# A nanobody against the acyl carrier protein of Rothia

The starting design was a nanobody modelled against an acyl carrier protein from Rothia. All structures and binding outcomes here were computed, not measured.

Target sequence: MSLDQLKELLASYLPQGSQDLDPFSSIFDAGLDSMGAFLLLDDLAAAGYQIEFTDFVAHPTLQFLREATA

Starting nanobody: QVQLQESGGGLVQAGGSLRLSCAASGGTAIILALAWFRQAPGKAREFAAGIEVSDGSTDYEDSVKGRFTISRDNAKNTMYLQMNSLKPEDTAVYYCAAMALYYDDDDDRERYSIYWGKGTQVTVSS

Predicted complex (target, then binder):
């Protein structure tokens, strides 16, 4: 998935949206809470991308998600 | 290290009810959220219901909304899923999940982790 597709997916889970989200910064620091993380990974699984939750919480960035969904 | 154990699964007829329990134990981790995921045969594991520990807010997958109710008992460190009006499409293995924050002494910082139970089978016959 592209950064734009991932940002669109993330927008509803972040208090200030996803437009200014740095690809290498923690999405948790941008305001993703634990429920949002569960729902984000569920959305990605529904799209056909099976990402290990432990891998995401260890590397909670757009860069990781872009690589994991390539 | 949080350990999660599910119970309450079984066989039930369509229209019936079950109550699942998830007991959390062990470790110094602070549990931030608890959820139920389910995996039907031949399908990916999917979110069913979740509860945020800090404010008690809940979220439900659309197909279970109004039929399933998640709750938590802080005193017993146990999460529940009340499943009413069960349908054959609810047949799945139900997994308890916990997102937690623990302090890593080696790195002198807090880390997010996720823990899974082993699952409990729910079978709904028509």
């Amino acid at each position: 998935m592209s950064l734009d597709q991932l940002k669109e997916l993330l927008a509803s889970y972040l208090p200030q949206g996803s437009q200014d989200l740095d690809p290498f910064s923690s999405i948790f620091d941008a305001g993703l809470d634990s429920m949002g993380a569960f729902l984000l990974l569920d959305d990605l699984a529904a799209a056909g991308y099976q990402i290990e939750f432990t891998d995401f919480v260890a590397h909670p960035t757009l860069q990781f998600l872009r690589e994991a969904t390539a | 290290q949080v350990q999660l154990q599910e119970s309450g699964g079984g066989l039930v007829q369509a229209g019936g009810s079950l109550r699942l329990s998830c007991a959390a134990s062990g470790g110094t981790a602070i549990i931030l959220a608890l959820a139920w995921f389910r995996q039907a045969p031949g399908k990916a594991r999917e979110f069913a219901a979740g509860i945020e520990v800090s404010d008690g807010s809940t979220d439900y997958e659309d197909s279970v909304k109004g039929r399933f109710t998640i709750s938590r008992d802080n005193a017993k460190n146990t999460m529940y899923l009340q499943m009413n009006s069960l349908k054959p499409e609810d047949t799945a293995v139900y997994y308890c999940a916990a997102m937690a924050l623990y302090y890593d002494d080696d790195d002198d910082r807090e880390r997010y982790s996720i823990y899974w139970g082993k699952g409990t089978q729910v079978t709904v016959s028509s």

Numbering runs sequentially along each chain and follows no antibody scheme.

The nanobody sat on a largely helical, hydrophobic face. Its Ala35, Phe37, Phe47, Ala97, Met99 and Ile114 surrounded target Phe38, while its Phe37, Ile114 and Trp116 covered target Phe53. Binder Phe47 also lay against target Met35, Leu39 and Asp42. In CDR2, Glu52 hydrogen-bonded to the backbone of target Met35, and in CDR3, Tyr112 rested on target Phe28 and Val57.

Each mutant was made from, and compared with, the incumbent, meaning the best design up to that point. Substitutions always refer to the binder.

## 1. Gly50Ala

Gly50Ala pushed predicted binding downward. The CDR2 glycine had only grazed target Met35, and the mutant could not be placed reliably on the target. Glycine may leave room there that even a methyl group intrudes on.

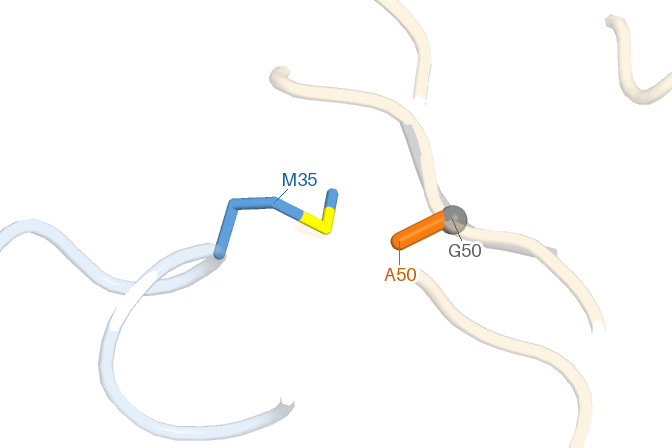
Gly50Ala laid onto the earlier pose near target Met35, with the old residue gray, the new one orange and the target blue. The close-ups each come from a single predicted structure, whose polar contacts are dashed; the text goes by what most predictions agree on, which may be fewer bonds.

## 2. Ala33Arg

The computed effect of Ala33Arg on binding was strongly negative. The CDR1 alanine had rested against target Ser34, and with arginine no dependable pose emerged. A long, charged side chain probably could not be accommodated so close to the target helix.

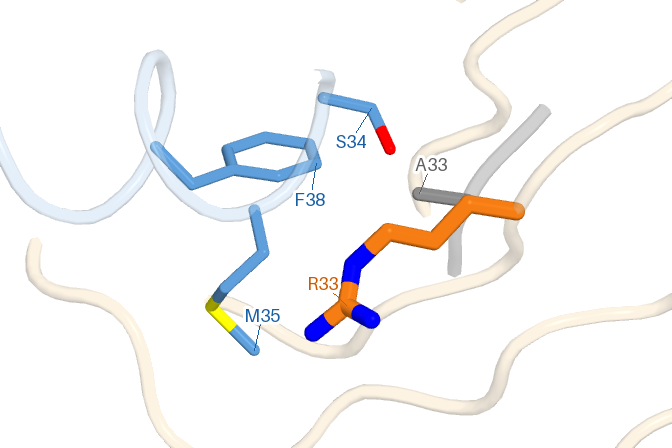
Ala33Arg with target Ser34, Met35 and Phe38.

## 3. Tyr112Asp

The Tyr112Asp mutant, modelled with the target, was seemingly a far weaker binder. The CDR3 tyrosine had covered target Phe28 and Val57, whereas the mutant's placement was uncertain. Aspartate likely suited this patch poorly, since it offers a charge in place of a ring to nonpolar neighbours.

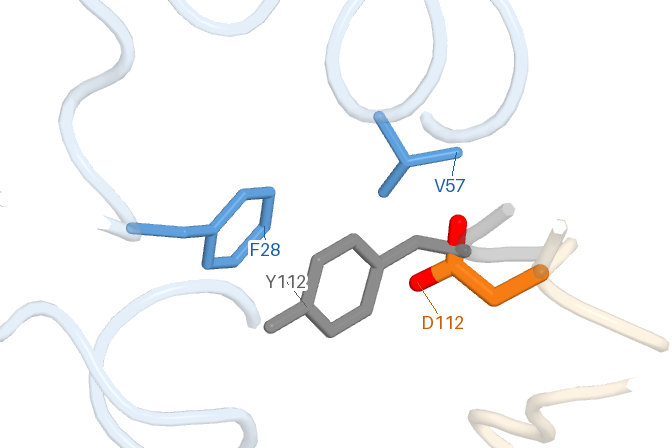
Tyr112Asp laid onto the earlier pose, with target Phe28 and Val57.

## 4. Ala29Asp

With Ala29Asp, predicted binding improved, and the mutant became the incumbent. Neither residue at this CDR1 position kept a consistent contact with the target, so the contacts do not explain the gain.

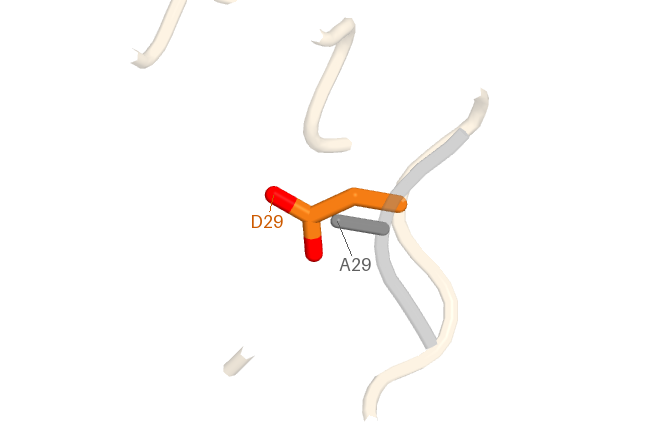
Ala29Asp, with no target residue near enough to be drawn.

## 5. Ala35Gly/Ile51Val

Ala35Gly/Ile51Val appeared in the model to impair binding severely. Ala35 in CDR1 had sat against target Phe38, and Ile51 in CDR2 had brushed target Met35. The mutant gave no trustworthy pose. Both substitutions remove a methyl group and may have loosened the packing, but their shares could not be separated.

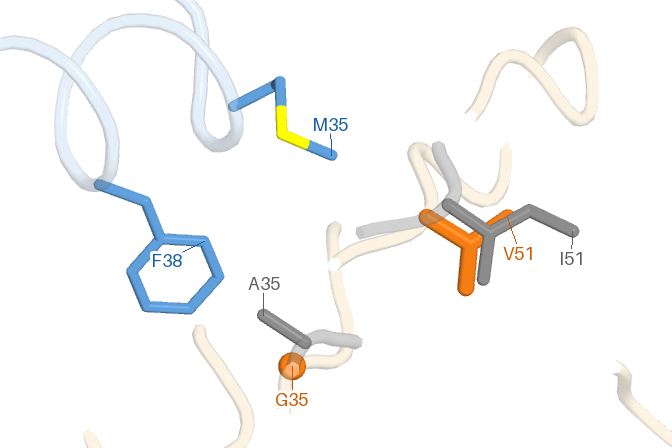
Ala35Gly/Ile51Val with target Met35 and Phe38.

## 6. Glu52Trp

Under Glu52Trp, predicted binding went down sharply. The glutamate lay near target Asp33, an apparently awkward pairing of like charges, yet replacing it left no reliable pose. Tryptophan may have been too bulky, and it lacks the carboxylate that could accept the backbone hydrogen bond seen in the starting design.

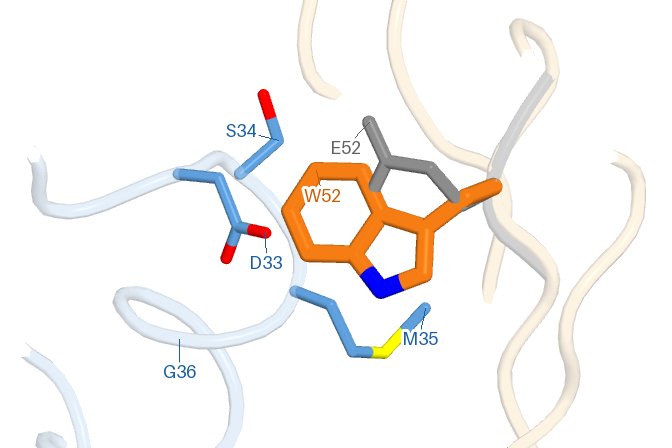
Glu52Trp laid onto the earlier pose, with target Asp33, Ser34, Met35 and Gly36.

## 7. Tyr112His

Tyr112His pushed predicted binding far upward, and this mutant took over as incumbent. In the preceding incumbent, the tyrosine had engaged only target Phe28, whereas histidine reached both Phe28 and Val57. Binder Glu52 also settled against target Met35, although binder Ala33 eased off target Ser34 and binder Ile114 off target Phe38. Given the aspartate result, this site seemed to want a ring, with the compact imidazole fitting best.

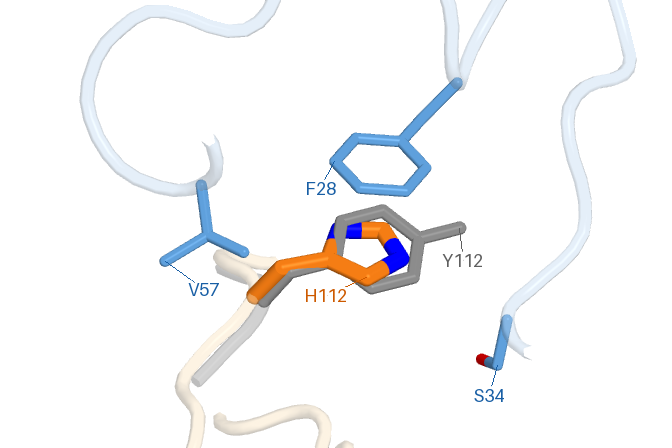
Tyr112His with target Phe28, Ser34 and Val57.

## 8. Ala35Gly

The modelled effect of Ala35Gly alone was negative. Alanine had pressed against target Phe38, which glycine scarcely reached, so the methyl group probably filled useful space beside that ring. The loss was milder than in mutant 5, but the incumbent had changed, so the difference cannot be assigned to Ile51Val.

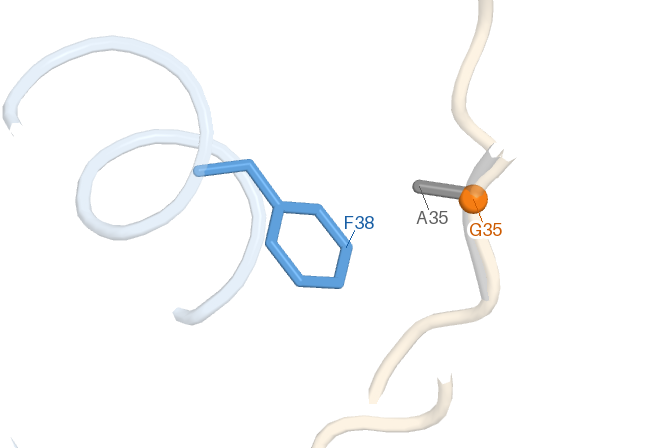
Ala35Gly beside target Phe38.

## 9. Gly50Leu

In the modelled complex, the Gly50Leu mutant was seemingly a much weaker binder. Leucine made real contact with target Met35 and Phe38, and binder Met99 picked up target Phe28 and Ala37. However, binder Phe47 lost both Met35 and Phe38, and binder Glu52 stopped leaning on Met35. The new side chain apparently won its contacts by displacing better ones.

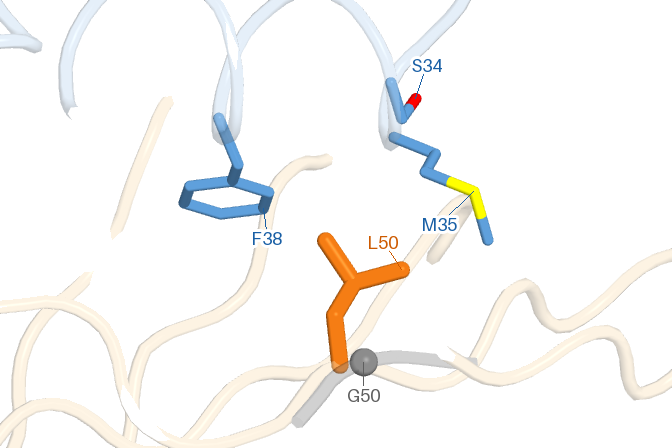
Gly50Leu with target Ser34, Met35 and Phe38.

## 10. Gly50Trp/Met99Thr

With Gly50Trp/Met99Thr, predicted binding weakened greatly. Met99 in CDR3 had spanned target Ser34, Phe38 and Val57, and the mutant found no convincing pose. Tryptophan plausibly crowded the space by target Met35, while threonine is shorter and more polar than methionine. Either could have been responsible.

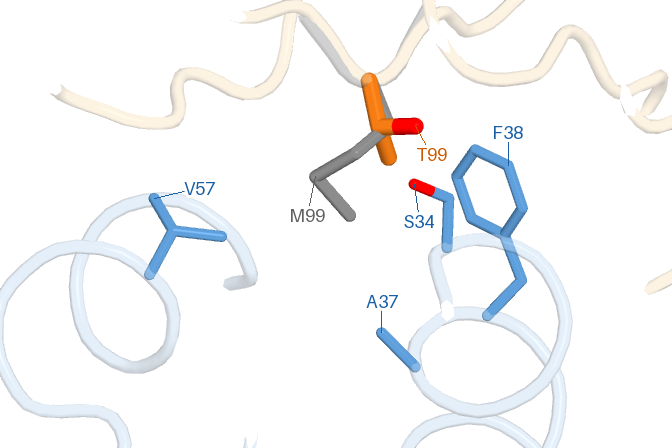
Met99Thr laid onto the earlier pose, with target Ser34, Ala37, Phe38 and Val57.

## 11. Asp59Glu

Asp59Glu appeared to leave modelled binding essentially unaffected, and it was not kept. The CDR2 aspartate had touched target Met35, and the longer glutamate reached target Leu39 as well. Extending a charged side chain along nonpolar residues seemingly added little.

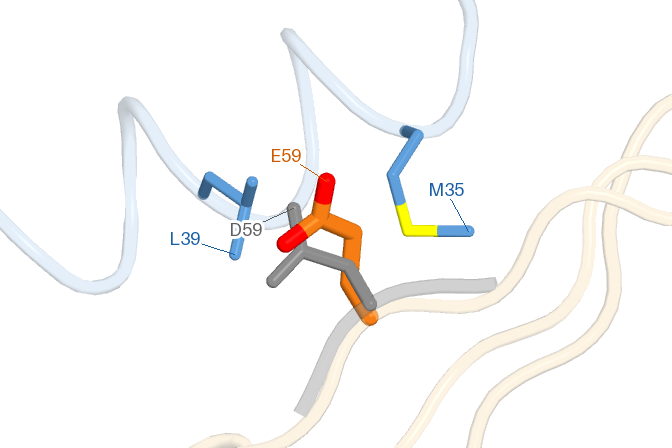
Asp59Glu with target Met35 and Leu39.

## 12. Ala35Leu/Glu52His

Predicted binding fell steeply with Ala35Leu/Glu52His. Binder Ala35 had fitted against target Phe38, while binder Glu52 had lain along target Met35 and hydrogen-bonded to the backbone of target Ser34 and Met35. The mutant's pose was unreliable. Crowding by leucine and loss of the carboxylate's bonds were both plausible causes.

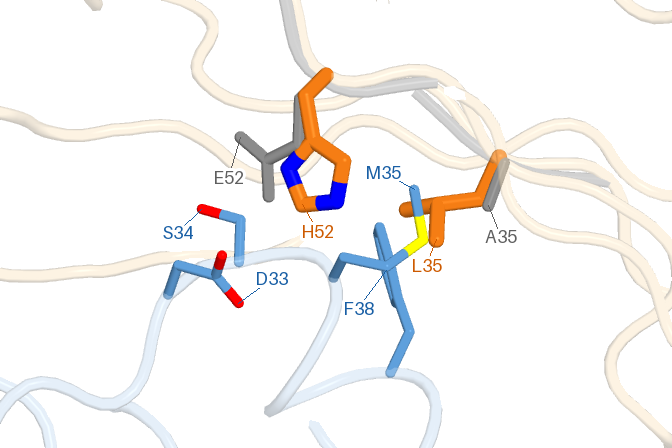
Ala35Leu/Glu52His laid onto the earlier pose, with target Asp33, Ser34, Met35 and Phe38.

## 13. Ala35Tyr

Ala35Tyr drove predicted binding far downward. Where alanine had met target Phe38, tyrosine yielded no credible arrangement, probably because its ring needed the space that Phe38 occupied. With glycine also poorer, alanine looked like the best size tried for this position.

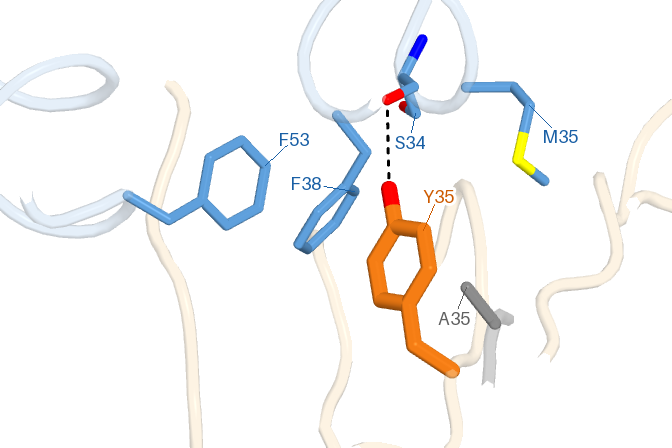
Ala35Tyr with target Ser34, Met35, Phe38 and Phe53.

## 14. Asp59Trp/His112Tyr

The predicted effect of Asp59Trp/His112Tyr was heavily negative. Tryptophan added target Leu39 to the contact with target Met35, but the restored tyrosine kept only target Val57 and lost Phe28. Binder Phe47 also left target Phe38, and binder Glu52 no longer rested on Met35. The result agreed with the earlier preference for histidine, though the tryptophan may have contributed.

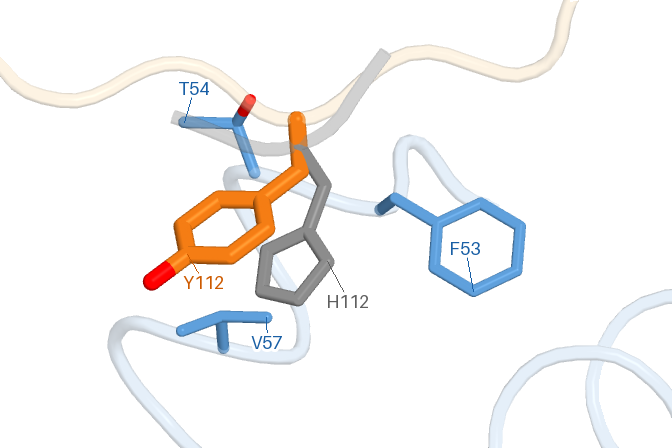
His112Tyr with target Phe53, Thr54 and Val57, the old binder laid onto the new pose.

## 15. Gly50Ala/Ser113Thr

The Gly50Ala/Ser113Thr mutant was, by prediction, a far weaker binder. Alanine met target Met35 and Phe38, while threonine in CDR3, like serine, only skimmed target Val57. Binder Asp59 gained target Leu39, and a salt bridge involving binder Arg109 appeared. Against that, binder Phe47 and Glu52 lost their packing with Met35, and binder His112 lost Val57. Gly50Ala had already been unfavorable alone, making it the likelier cause without clearing Ser113Thr.

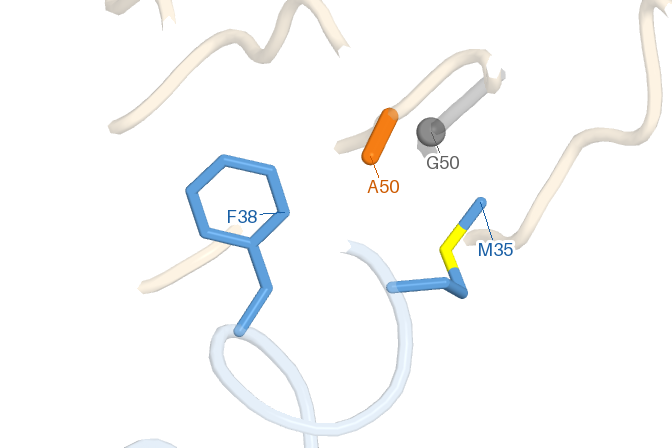
Gly50Ala with target Met35 and Phe38.

## 16. Ala33Gly/Asp107Glu

With Ala33Gly/Asp107Glu, computed binding improved, and both substitutions passed into the new incumbent. Ala33 had by then only brushed target Ser34 and Phe38, whereas glycine formed a backbone hydrogen bond to Ser34. Binder Glu52 gained another hydrogen bond to Ser34 and traded its packing on target Met35 for target Asp33. Binder Met99 shifted from target Val57 to Phe28.

Removing the methyl may have let CDR1 approach more closely, which would also fit the arginine result. Position 107 in CDR3 had no persistent target contact before or after, but neither substitution was tested alone.

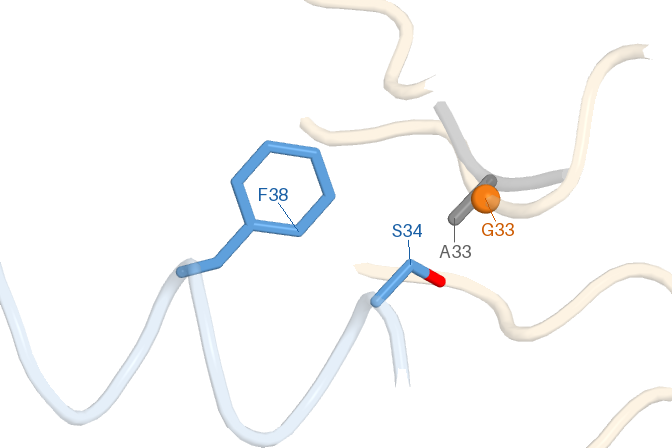
Ala33Gly with target Ser34 and Phe38.

## 17. Gly50Ser/Ser113Asn

Gly50Ser/Ser113Asn appeared to impair modelled binding greatly. The new serine lightly touched target Met35 and Phe38, and asparagine stayed at the fringe of target Val57. Binder Phe47 again lost Met35, as it had with leucine or alanine at position 50. That recurrence pointed to crowding by even a small side chain, although Ser113Asn may have shared the blame.

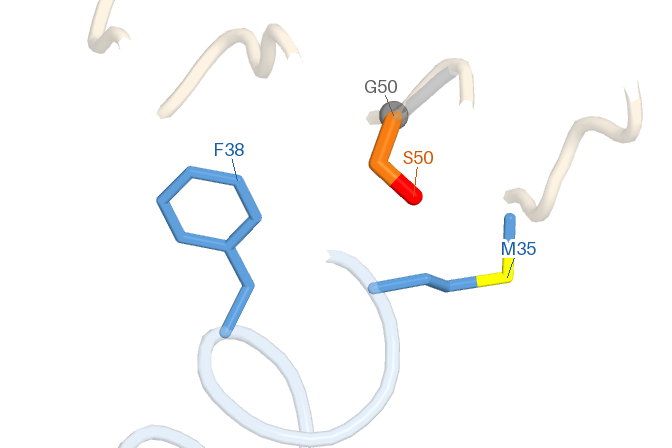
Gly50Ser with target Met35 and Phe38.

## 18. Leu34Glu/Met99Val

Predicted binding went down with Leu34Glu/Met99Val. Binder Met99 had reached target Phe28, Ser34, Ala37 and Phe38, but valine kept only Ser34 and Phe38. Binder Ile114 lost Phe38 too. Position 34 in CDR1 stayed marginal to Phe38 with either residue. Valine's shorter reach offered the simpler explanation, but the new charge could also have disturbed the nanobody's own packing.

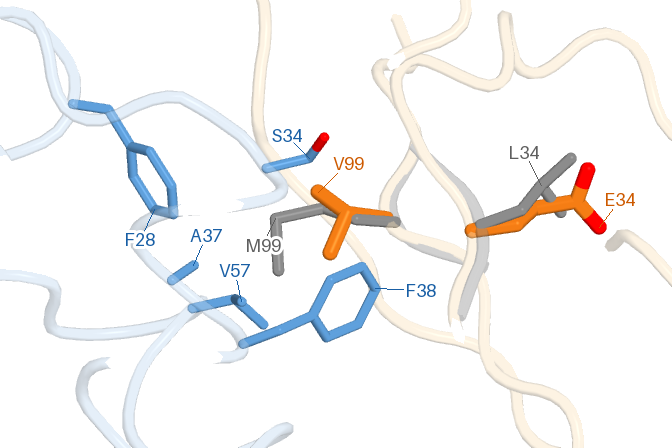
Leu34Glu/Met99Val with target Phe28, Ser34, Ala37, Phe38 and Val57.

## The final design and what the target favors

The best design was mutant 16, carrying Ala29Asp/Ala33Gly/Asp107Glu/Tyr112His. It was predicted to bind far better than the start, with a confidently modelled interface.

Final nanobody: QVQLQESGGGLVQAGGSLRLSCAASGGTDIILGLAWFRQAPGKAREFAAGIEVSDGSTDYEDSVKGRFTISRDNAKNTMYLQMNSLKPEDTAVYYCAAMALYYDDDEDRERHSIYWGKGTQVTVSS

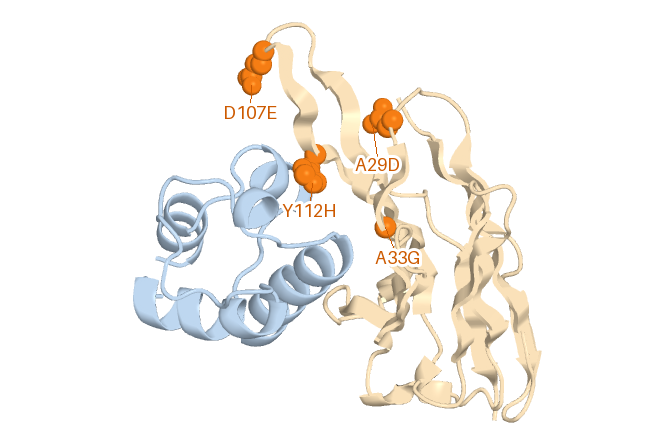
The whole final complex, with the target pale blue, the binder pale orange and side chains that differ from the start as orange spheres.

The predictions favored a hydrophobic cradle for target Phe38 and Phe53, built from binder Phe37, Phe47, Ile114 and Trp116, although none of these was varied. Within it, they favored alanine at binder position 35 and, on the evidence of paired substitutions only, a long, flexible methionine at 99. Against target Phe28 and Val57, they favored histidine at 112 over tyrosine or aspartate. Binder Arg111 added a hydrogen bond nearby, to the backbone of target Ala58.

Around target Ser34 and Met35, the predictions favored close approach and hydrogen bonding. That meant glycine at binder position 50, probably glycine at 33, the backbones of 32 and 33 bonded to Ser34, and glutamate at 52 despite the neighbouring target Asp33. Binder position 59 accepted either acidic residue, and aspartate was preferred at 29 for reasons the contacts did not reveal.

The predictions argued against any side chain at binder position 50, bulk at 33 or 35, a negative charge at 112, and giving up the carboxylate at 52. They also warned against trusting extra contacts alone, since the mutants that gained them while pushing binder Phe47 off target Met35 or Phe38 all fared worse.